# Fitting a Two-Helix Minibinder to a PE Domain

A histidine sits near the middle of a long, mostly helical surface on a PE domain-containing protein from Amycolatopsis. That surface is the site for an 80-residue minibinder made of two helices joined by a loop.

The target, which may be a single domain of the protein: MAGGYTFDADAMADRIRQLEDVRNRIRDQHQVLGKRSWIEPPSNDDPAKAQVKATLVSIAIAAGHNLAMYQYADAYLGKLYEAAGRYGAQEESTGALFEK

The starting binder: DYEELYNQVAATKKIVKKQLKEVEAEEARLAKIDDKNDPILKLAKKIVKGERKFLKAMIKGLDSKLDIIEANMAAEAANN

Here is the predicted structure of the unmutated complex.
Amino acid sequence: MAGGYTFDADAMADRIRQLEDVRNRIRDQHQVLGKRSWIEPPSNDDPAKAQVKATLVSIAIAAGHNLAMYQYADAYLGKLYEAAGRYGAQEESTGALFEK
Amino acid sequence: DYEELYNQVAATKKIVKKQLKEVEAEEARLAKIDDKNDPILKLAKKIVKGERKFLKAMIKGLDSKLDIIEANMAAEAANN
């Protein structure tokens, strides 16, 4: 059983696992940044409020970046799961791919 | 209190530096895989490289904020 442009099933699984690890790292980083989004101002003076606001903006930018990268990697994984289903996912673990 | 704000920004920087260290380790691990024509591996490498560049830029921005906070602390002490 040789496909002319066939994915090596083991190599495909390894690559999916590697991309899943990257996506999951980004998700975990996003959750950590979310827990740090609450920074209380140390005082009511205007310079302290300006620095809190600038820091919260910086955290929001980092969180938005991580979310965008997570969504991109997750969408790409969805396409890989479809491709794996076409080429042999039925012979391994169909539970994760069967319902998608 | 600028000292408390400094500590909060410094703690945020420490978290981002830890994330950068983890991303750099992943980038090194991916670079060792001898499969340079695999488009899925190329994508994973591109994502990790982009994350590294972004986290470095974030640290630079947080350092600038710490400098401003330090200046404010010095000005407050001089007016005391």

All structures and binding changes here are computed by a predictive model, not measured. Each mutant is made from the incumbent, the best design so far, and compared with it. Every swap is in the binder.

## The central histidine and the tyrosine patch

The first mutant changes glutamate 51 to leucine in helix 2, where the glutamate hydrogen-bonds to target His65. The swap is predicted to be strongly deleterious and is dropped. The model cannot place this binder reliably. Leucine's side chain forms no hydrogen bonds, so the loss of a polar anchor is a plausible cause.

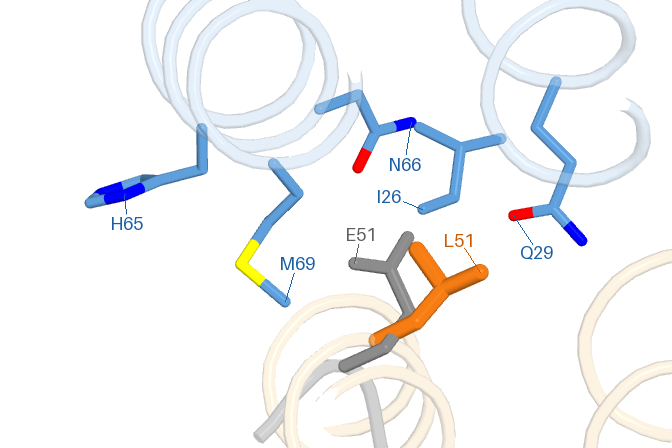
Glutamate 51 (gray) to leucine (orange), with target Ile26, Gln29, His65, Asn66 and Met69 in blue. Here and below, any dashes link polar atoms that lie close in one sampled model; the text goes by what most predictions agree on, which may be fewer bonds.

Near the start of helix 2, leucine 43 to tryptophan enlarges a side chain that rests against target Tyr72 and Tyr76. This mutant comes out behind in the prediction, and the starting design stays. Again no dependable binding arrangement emerges, so crowding by the double ring is only a guess.

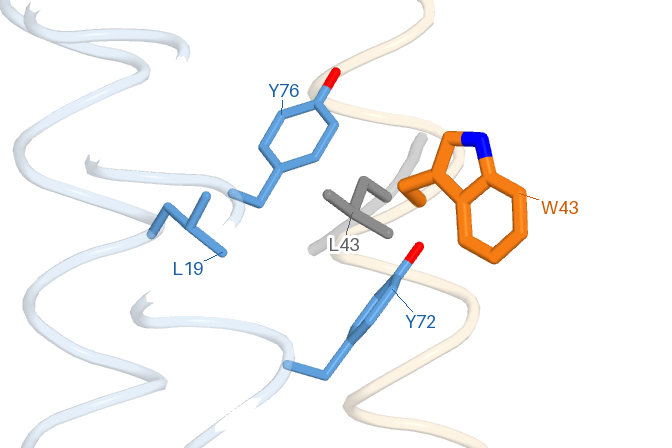
Leucine 43 to tryptophan, overlaid on the earlier pose beside target Leu19, Tyr72 and Tyr76.

## Along helix 1

Valine 23 to tryptophan replaces a residue that only grazes target Gln29. The swap is predicted to be strongly beneficial, and the mutant becomes the incumbent. Trp23 lies across target Val22, Arg25, Ile26 and Gln29 and hydrogen-bonds to Gln29, while binder Thr12 and the backbone of binder Gln8 gain hydrogen bonds to target Arg36. The broad ring probably fills space that valine leaves empty, outweighing a new close approach of like charges between binder Glu26 and target Asp21.

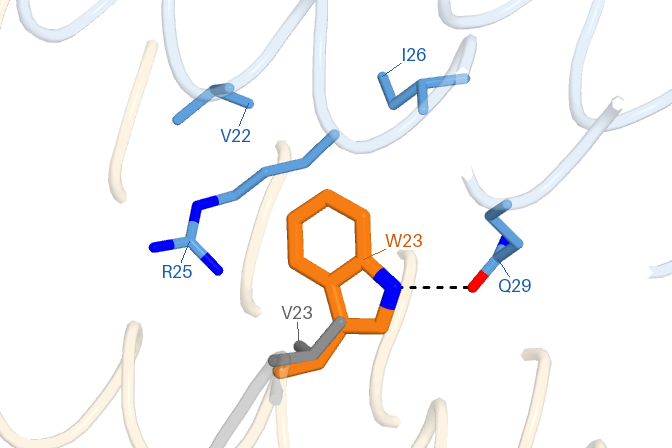
Valine 23 to tryptophan, with target Val22, Arg25, Ile26 and Gln29.

Alanine 11 to glutamate puts an acid where the binder scarcely reaches target Arg36. The predicted effect is neutral, and alanine stays. Glu11 leans on the arginine without forming a salt bridge, and binder Glu51 loses its packing against target His65. Nearby opposite charges do not guarantee a gain.

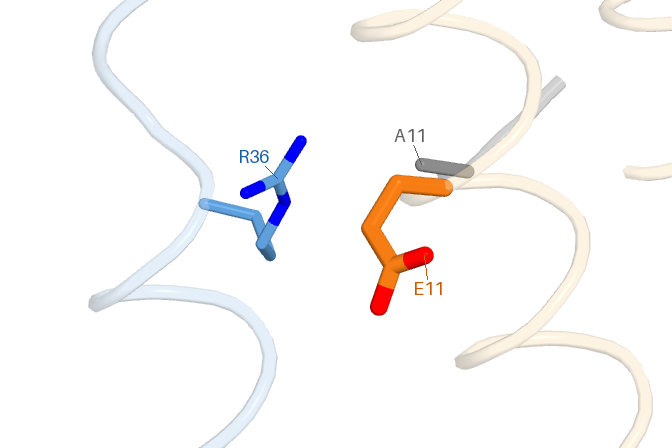
Alanine 11 to glutamate, beside target Arg36.

Toward the loop, leucine 30 to arginine alters a residue in faint contact with target Gln18. The mutant comes out behind in the prediction and is set aside. The binder docks differently, with Arg30 against target Trp38 and hydrogen-bonded to the backbone of target Ser37, Trp38 and Ile39. These contacts belong to another arrangement, so they probably come at the expense of the original fit.

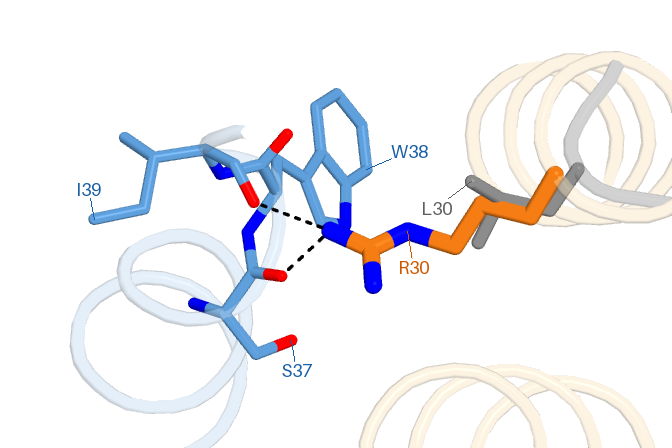
Leucine 30 to arginine, with the old binder overlaid on the new pose near target Ser37, Trp38 and Ile39.

## Contacts on both helices

The next mutant pairs glutamate 51 to aspartate with isoleucine 68 to glycine. In the incumbent, Glu51 touches target His65 and hydrogen-bonds to it and to target Gln29, while Ile68 meets target Gln51. The pair is predicted to be strongly deleterious and is discarded. Asp51 keeps only the histidine hydrogen bond, and Gly68 bonds to target Gln51 through its backbone. The shorter acid may lack reach, and glycine may loosen helix 2, but the two effects cannot be separated.

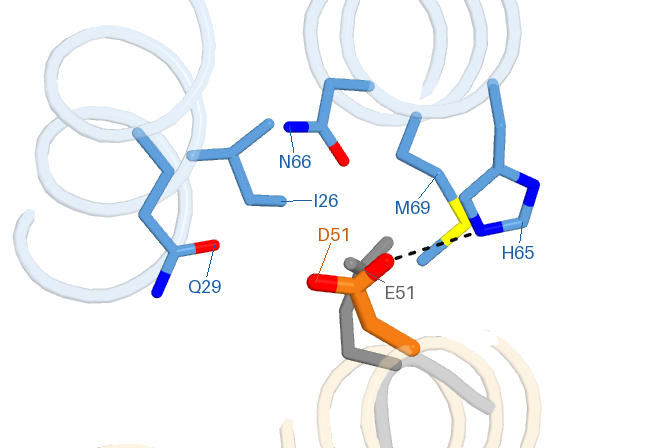
Glutamate 51 to aspartate, with target Ile26, Gln29, His65, Asn66 and Met69.

In helix 1, glutamate 26 to aspartate comes together with leucine 30 to tyrosine. Glu26 lies against target Arg25 in a salt bridge, close to target Asp21, and Leu30 brushes target Gln18. The mutant comes out far behind in the prediction, so neither swap is kept. The model settles on no trustworthy complex. A broken salt bridge or an awkward ring could be responsible, but no contacts are available to decide.

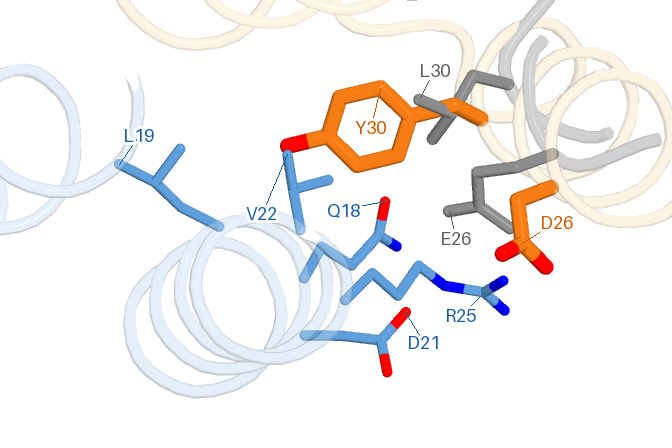
Glutamate 26 to aspartate and leucine 30 to tyrosine, overlaid on the earlier pose near target Gln18, Asp21 and Arg25.

Another mutant combines glutamine 8 to aspartate with leucine 43 to tryptophan. The Gln8 backbone hydrogen-bonds to target Arg36, and Leu43 sits among target Leu19, Tyr72 and Tyr76. The combination is predicted to be strongly deleterious, and the incumbent stands. Asp8 keeps the backbone bond and touches target Ile39, while Trp43 adds target Ala73 and a hydrogen bond to Tyr72. Binder Glu51 loses its packing on target His65, but that also happens in the neutral Glu11 mutant. The contacts do not explain the drop.

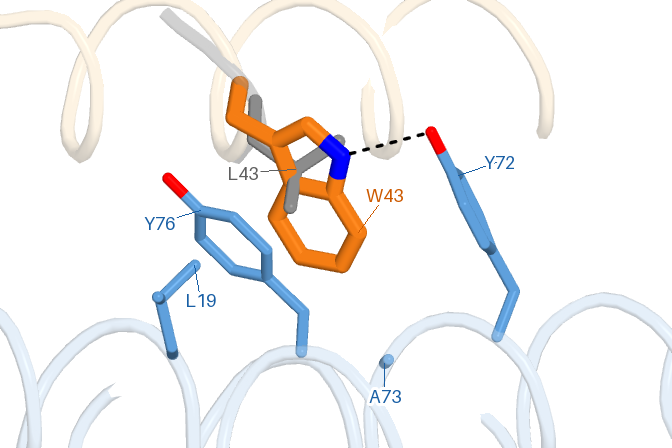
Leucine 43 to tryptophan, with target Leu19, Tyr72, Ala73 and Tyr76.

## The two ends of the site

Leucine 43 to phenylalanine is a single swap at the same patch of target Leu19, Tyr72 and Tyr76. It comes out ahead in the prediction and joins Trp23 in the incumbent. Phe43 keeps those partners and adds target Ala73, and binder Ile47 gains contact with Tyr72. Given the tryptophan results, the patch seems to have room for a single ring, with a double ring harder to accommodate.

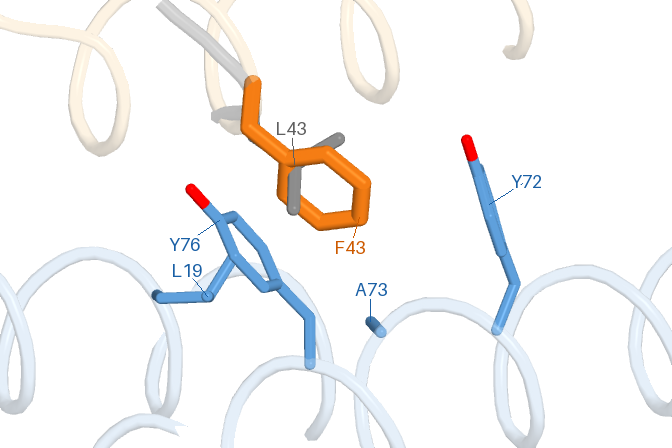
Leucine 43 to phenylalanine, with target Leu19, Tyr72, Ala73 and Tyr76.

At the opposite end, tyrosine 2 to lysine accompanies glutamine 8 to tyrosine. Tyr2 rests on target Asp46 and Ala48, and Gln8 now touches target Ile39. The pair is predicted to be beneficial, and both swaps are carried forward. Lys2 forms a salt bridge with Asp46 and still meets Ala48. Tyr8 nestles among target Arg36, Ile39, Val52, Thr55 and Leu56 and hydrogen-bonds with Arg36. Charge pairing, fuller burial or both may outweigh some packing lost at target Met12, Arg15 and His65.

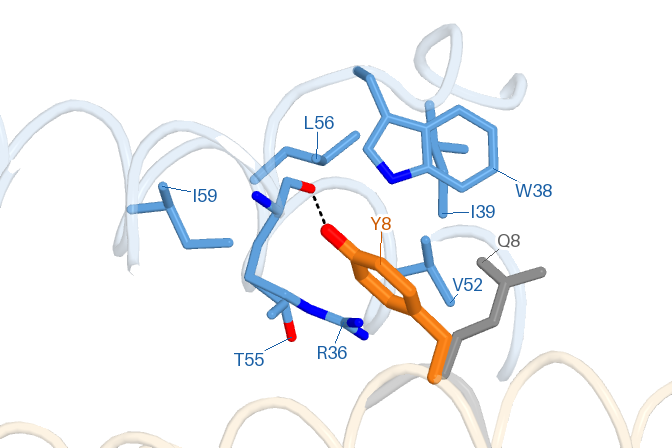
Glutamine 8 to tyrosine, with target Arg36, Trp38, Ile39, Val52, Thr55, Leu56 and Ile59.

## Along helix 2

Phenylalanine 54 to histidine changes a ring that covers target Ile61, Ala62 and His65. The swap is predicted to be deleterious, and phenylalanine stays. His54 keeps Ala62 and His65 but loses Ile61, and binder Gln19 gives up its hydrogen bond to the backbone of target Gln29. A smaller, more polar ring probably suits this largely nonpolar surface less well.

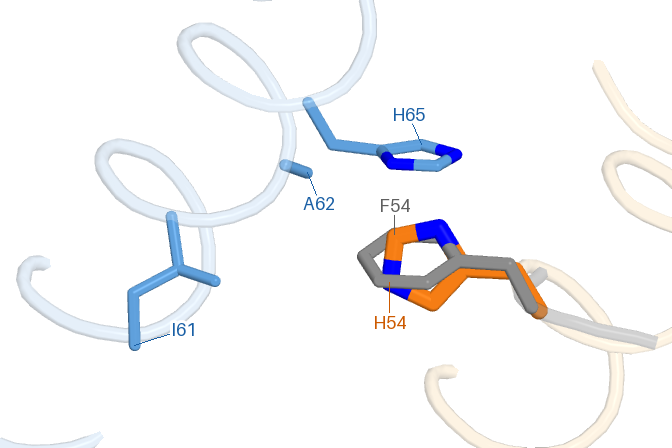
Phenylalanine 54 to histidine, with target Ile61, Ala62 and His65.

Lysine 65 to histidine replaces a flexible chain lying along target Gln51, Ala54 and Thr55. The mutant comes out level in the prediction and is not adopted. Binder His65 touches Ala54 and Thr55 and hydrogen-bonds to target Ser58 and the Ala54 backbone. The binder's amino terminus gains contact with target Pro42, while binder Gln19 and Trp23 lose interactions with target Gln29. The gains and losses appear to cancel.

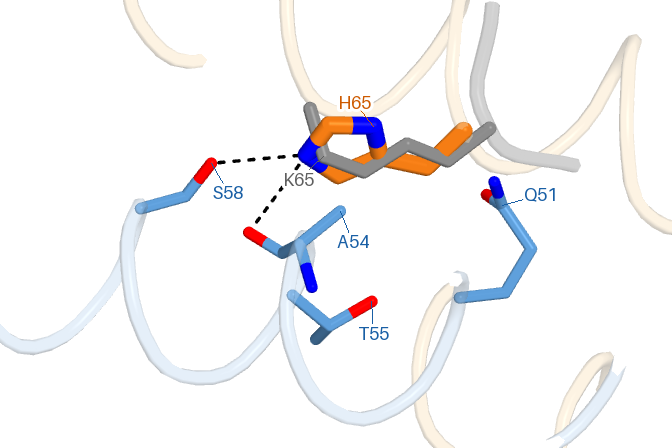
Lysine 65 to histidine, with target Gln51, Ala54, Thr55 and Ser58.

Methionine 58 to glutamate introduces a charge where the binder meets target Ser58, Ile59 and Ala62. This mutant falls behind in the prediction, and methionine is retained. Glu58 hydrogen-bonds to Ser58 but loses methionine's packing, and binder Phe54 parts from target Ile61. The new bond probably cannot repay both the lost nonpolar contact and the cost of drawing a charge out of water.

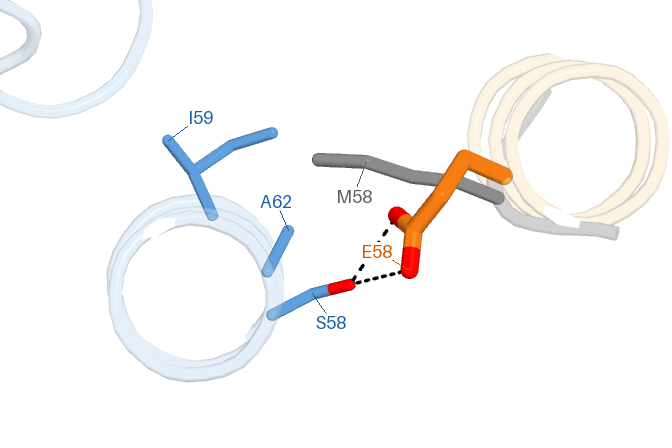
Methionine 58 to glutamate, with target Ser58, Ile59 and Ala62.

Isoleucine 69 to valine trims a side chain that contacts target Ala48 and Gln51. The swap is predicted to be neutral, leaving the incumbent unchanged. Val69 reaches the same partners, which suggests that the extra carbon contributes little.

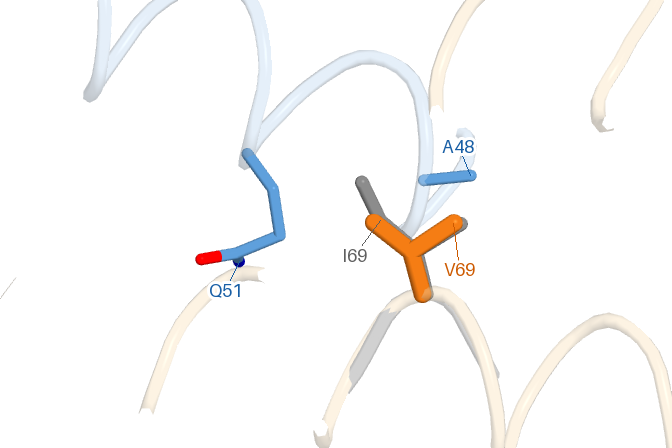
Isoleucine 69 to valine, with target Ala48 and Gln51.

## The flanking arginines and the nonpolar center

Alanine 11 to isoleucine adds nonpolar bulk at the helix 1 position that skims target Arg36. The prediction is neutral, and the swap is not kept. Ile11 rests against the arginine, and binder Ile40 picks up target Tyr76. Since glutamate fares similarly, this position seems peripheral to the interface.

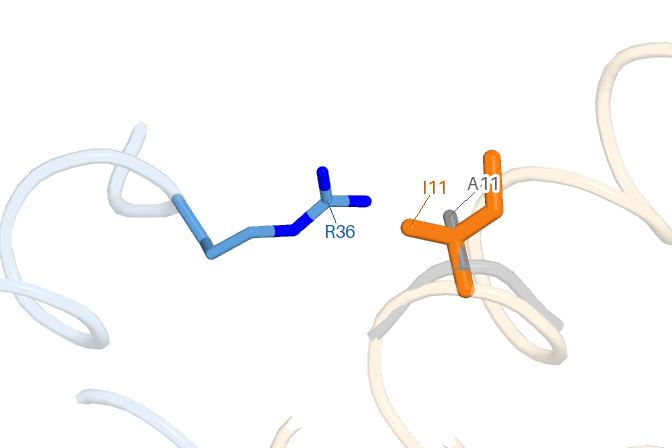
Alanine 11 to isoleucine, beside target Arg36.

Arginine 29 to lysine is paired with isoleucine 47 to histidine. Binder Arg29 forms a salt bridge with target Asp21 near the like charge of target Arg25, and Ile47 fits among target Val22, Met69 and Tyr72. The mutant comes out far behind in the prediction and is rejected. The binder shifts, leaving Lys29 without a consistent partner and His47 only glancing off target Ile59, Ala60 and Ala63. A polar ring in a nonpolar cluster is a plausible cause, but so is the lost salt bridge.

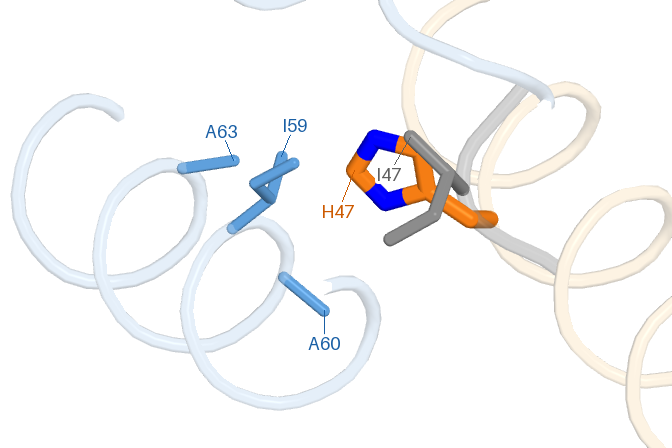
Isoleucine 47 to histidine, with the old binder overlaid on the new pose near target Ile59, Ala60 and Ala63.

## The whole interface

The best design carries tyrosine 2 to lysine, glutamine 8 to tyrosine, valine 23 to tryptophan and leucine 43 to phenylalanine. It comes out far ahead of the start in the prediction, and its interface is modelled with confidence.

Its sequence: DKEELYNYVAATKKIVKKQLKEWEAEEARLAKIDDKNDPILKFAKKIVKGERKFLKAMIKGLDSKLDIIEANMAAEAANN

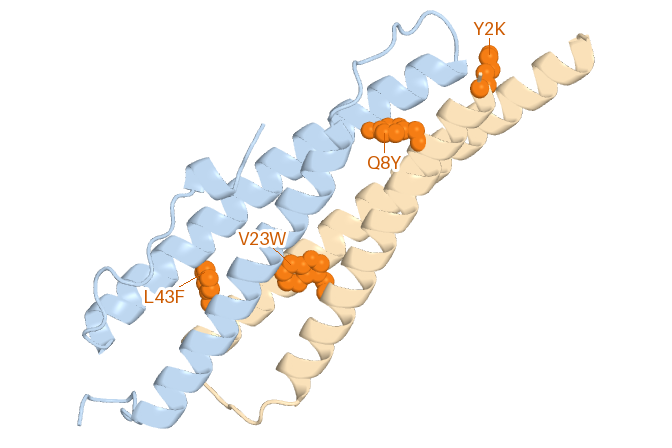
The final complex, with the target pale blue, the binder pale orange and side chains that differ from the start as orange spheres.

The predictions favor a binder that spreads aromatic side chains along this site. The clearest case is tryptophan at binder position 23, over the target helix from Val22 to Gln29. Phenylalanine suits position 43 against the target's tyrosines and position 54 beside target Ile61. Tyrosine at 8 and lysine at 2 are favored as a pair, one filling a mostly nonpolar pocket and the other meeting target Asp46. Nonpolar side chains belong at 58 and probably at 47.

Among the polar contacts, the predictions favor glutamate at binder position 51, facing target His65. Salt bridges from binder Glu26 to target Arg25 and from binder Arg29 to target Asp21 also look worth keeping, though neither is tested alone. Binder positions 11, 65 and 69 tolerate the swaps tried without gaining from them. The choices to avoid are leucine at 51, tryptophan at 43, arginine at 30, and polar replacements that give up packing at 54 or 58.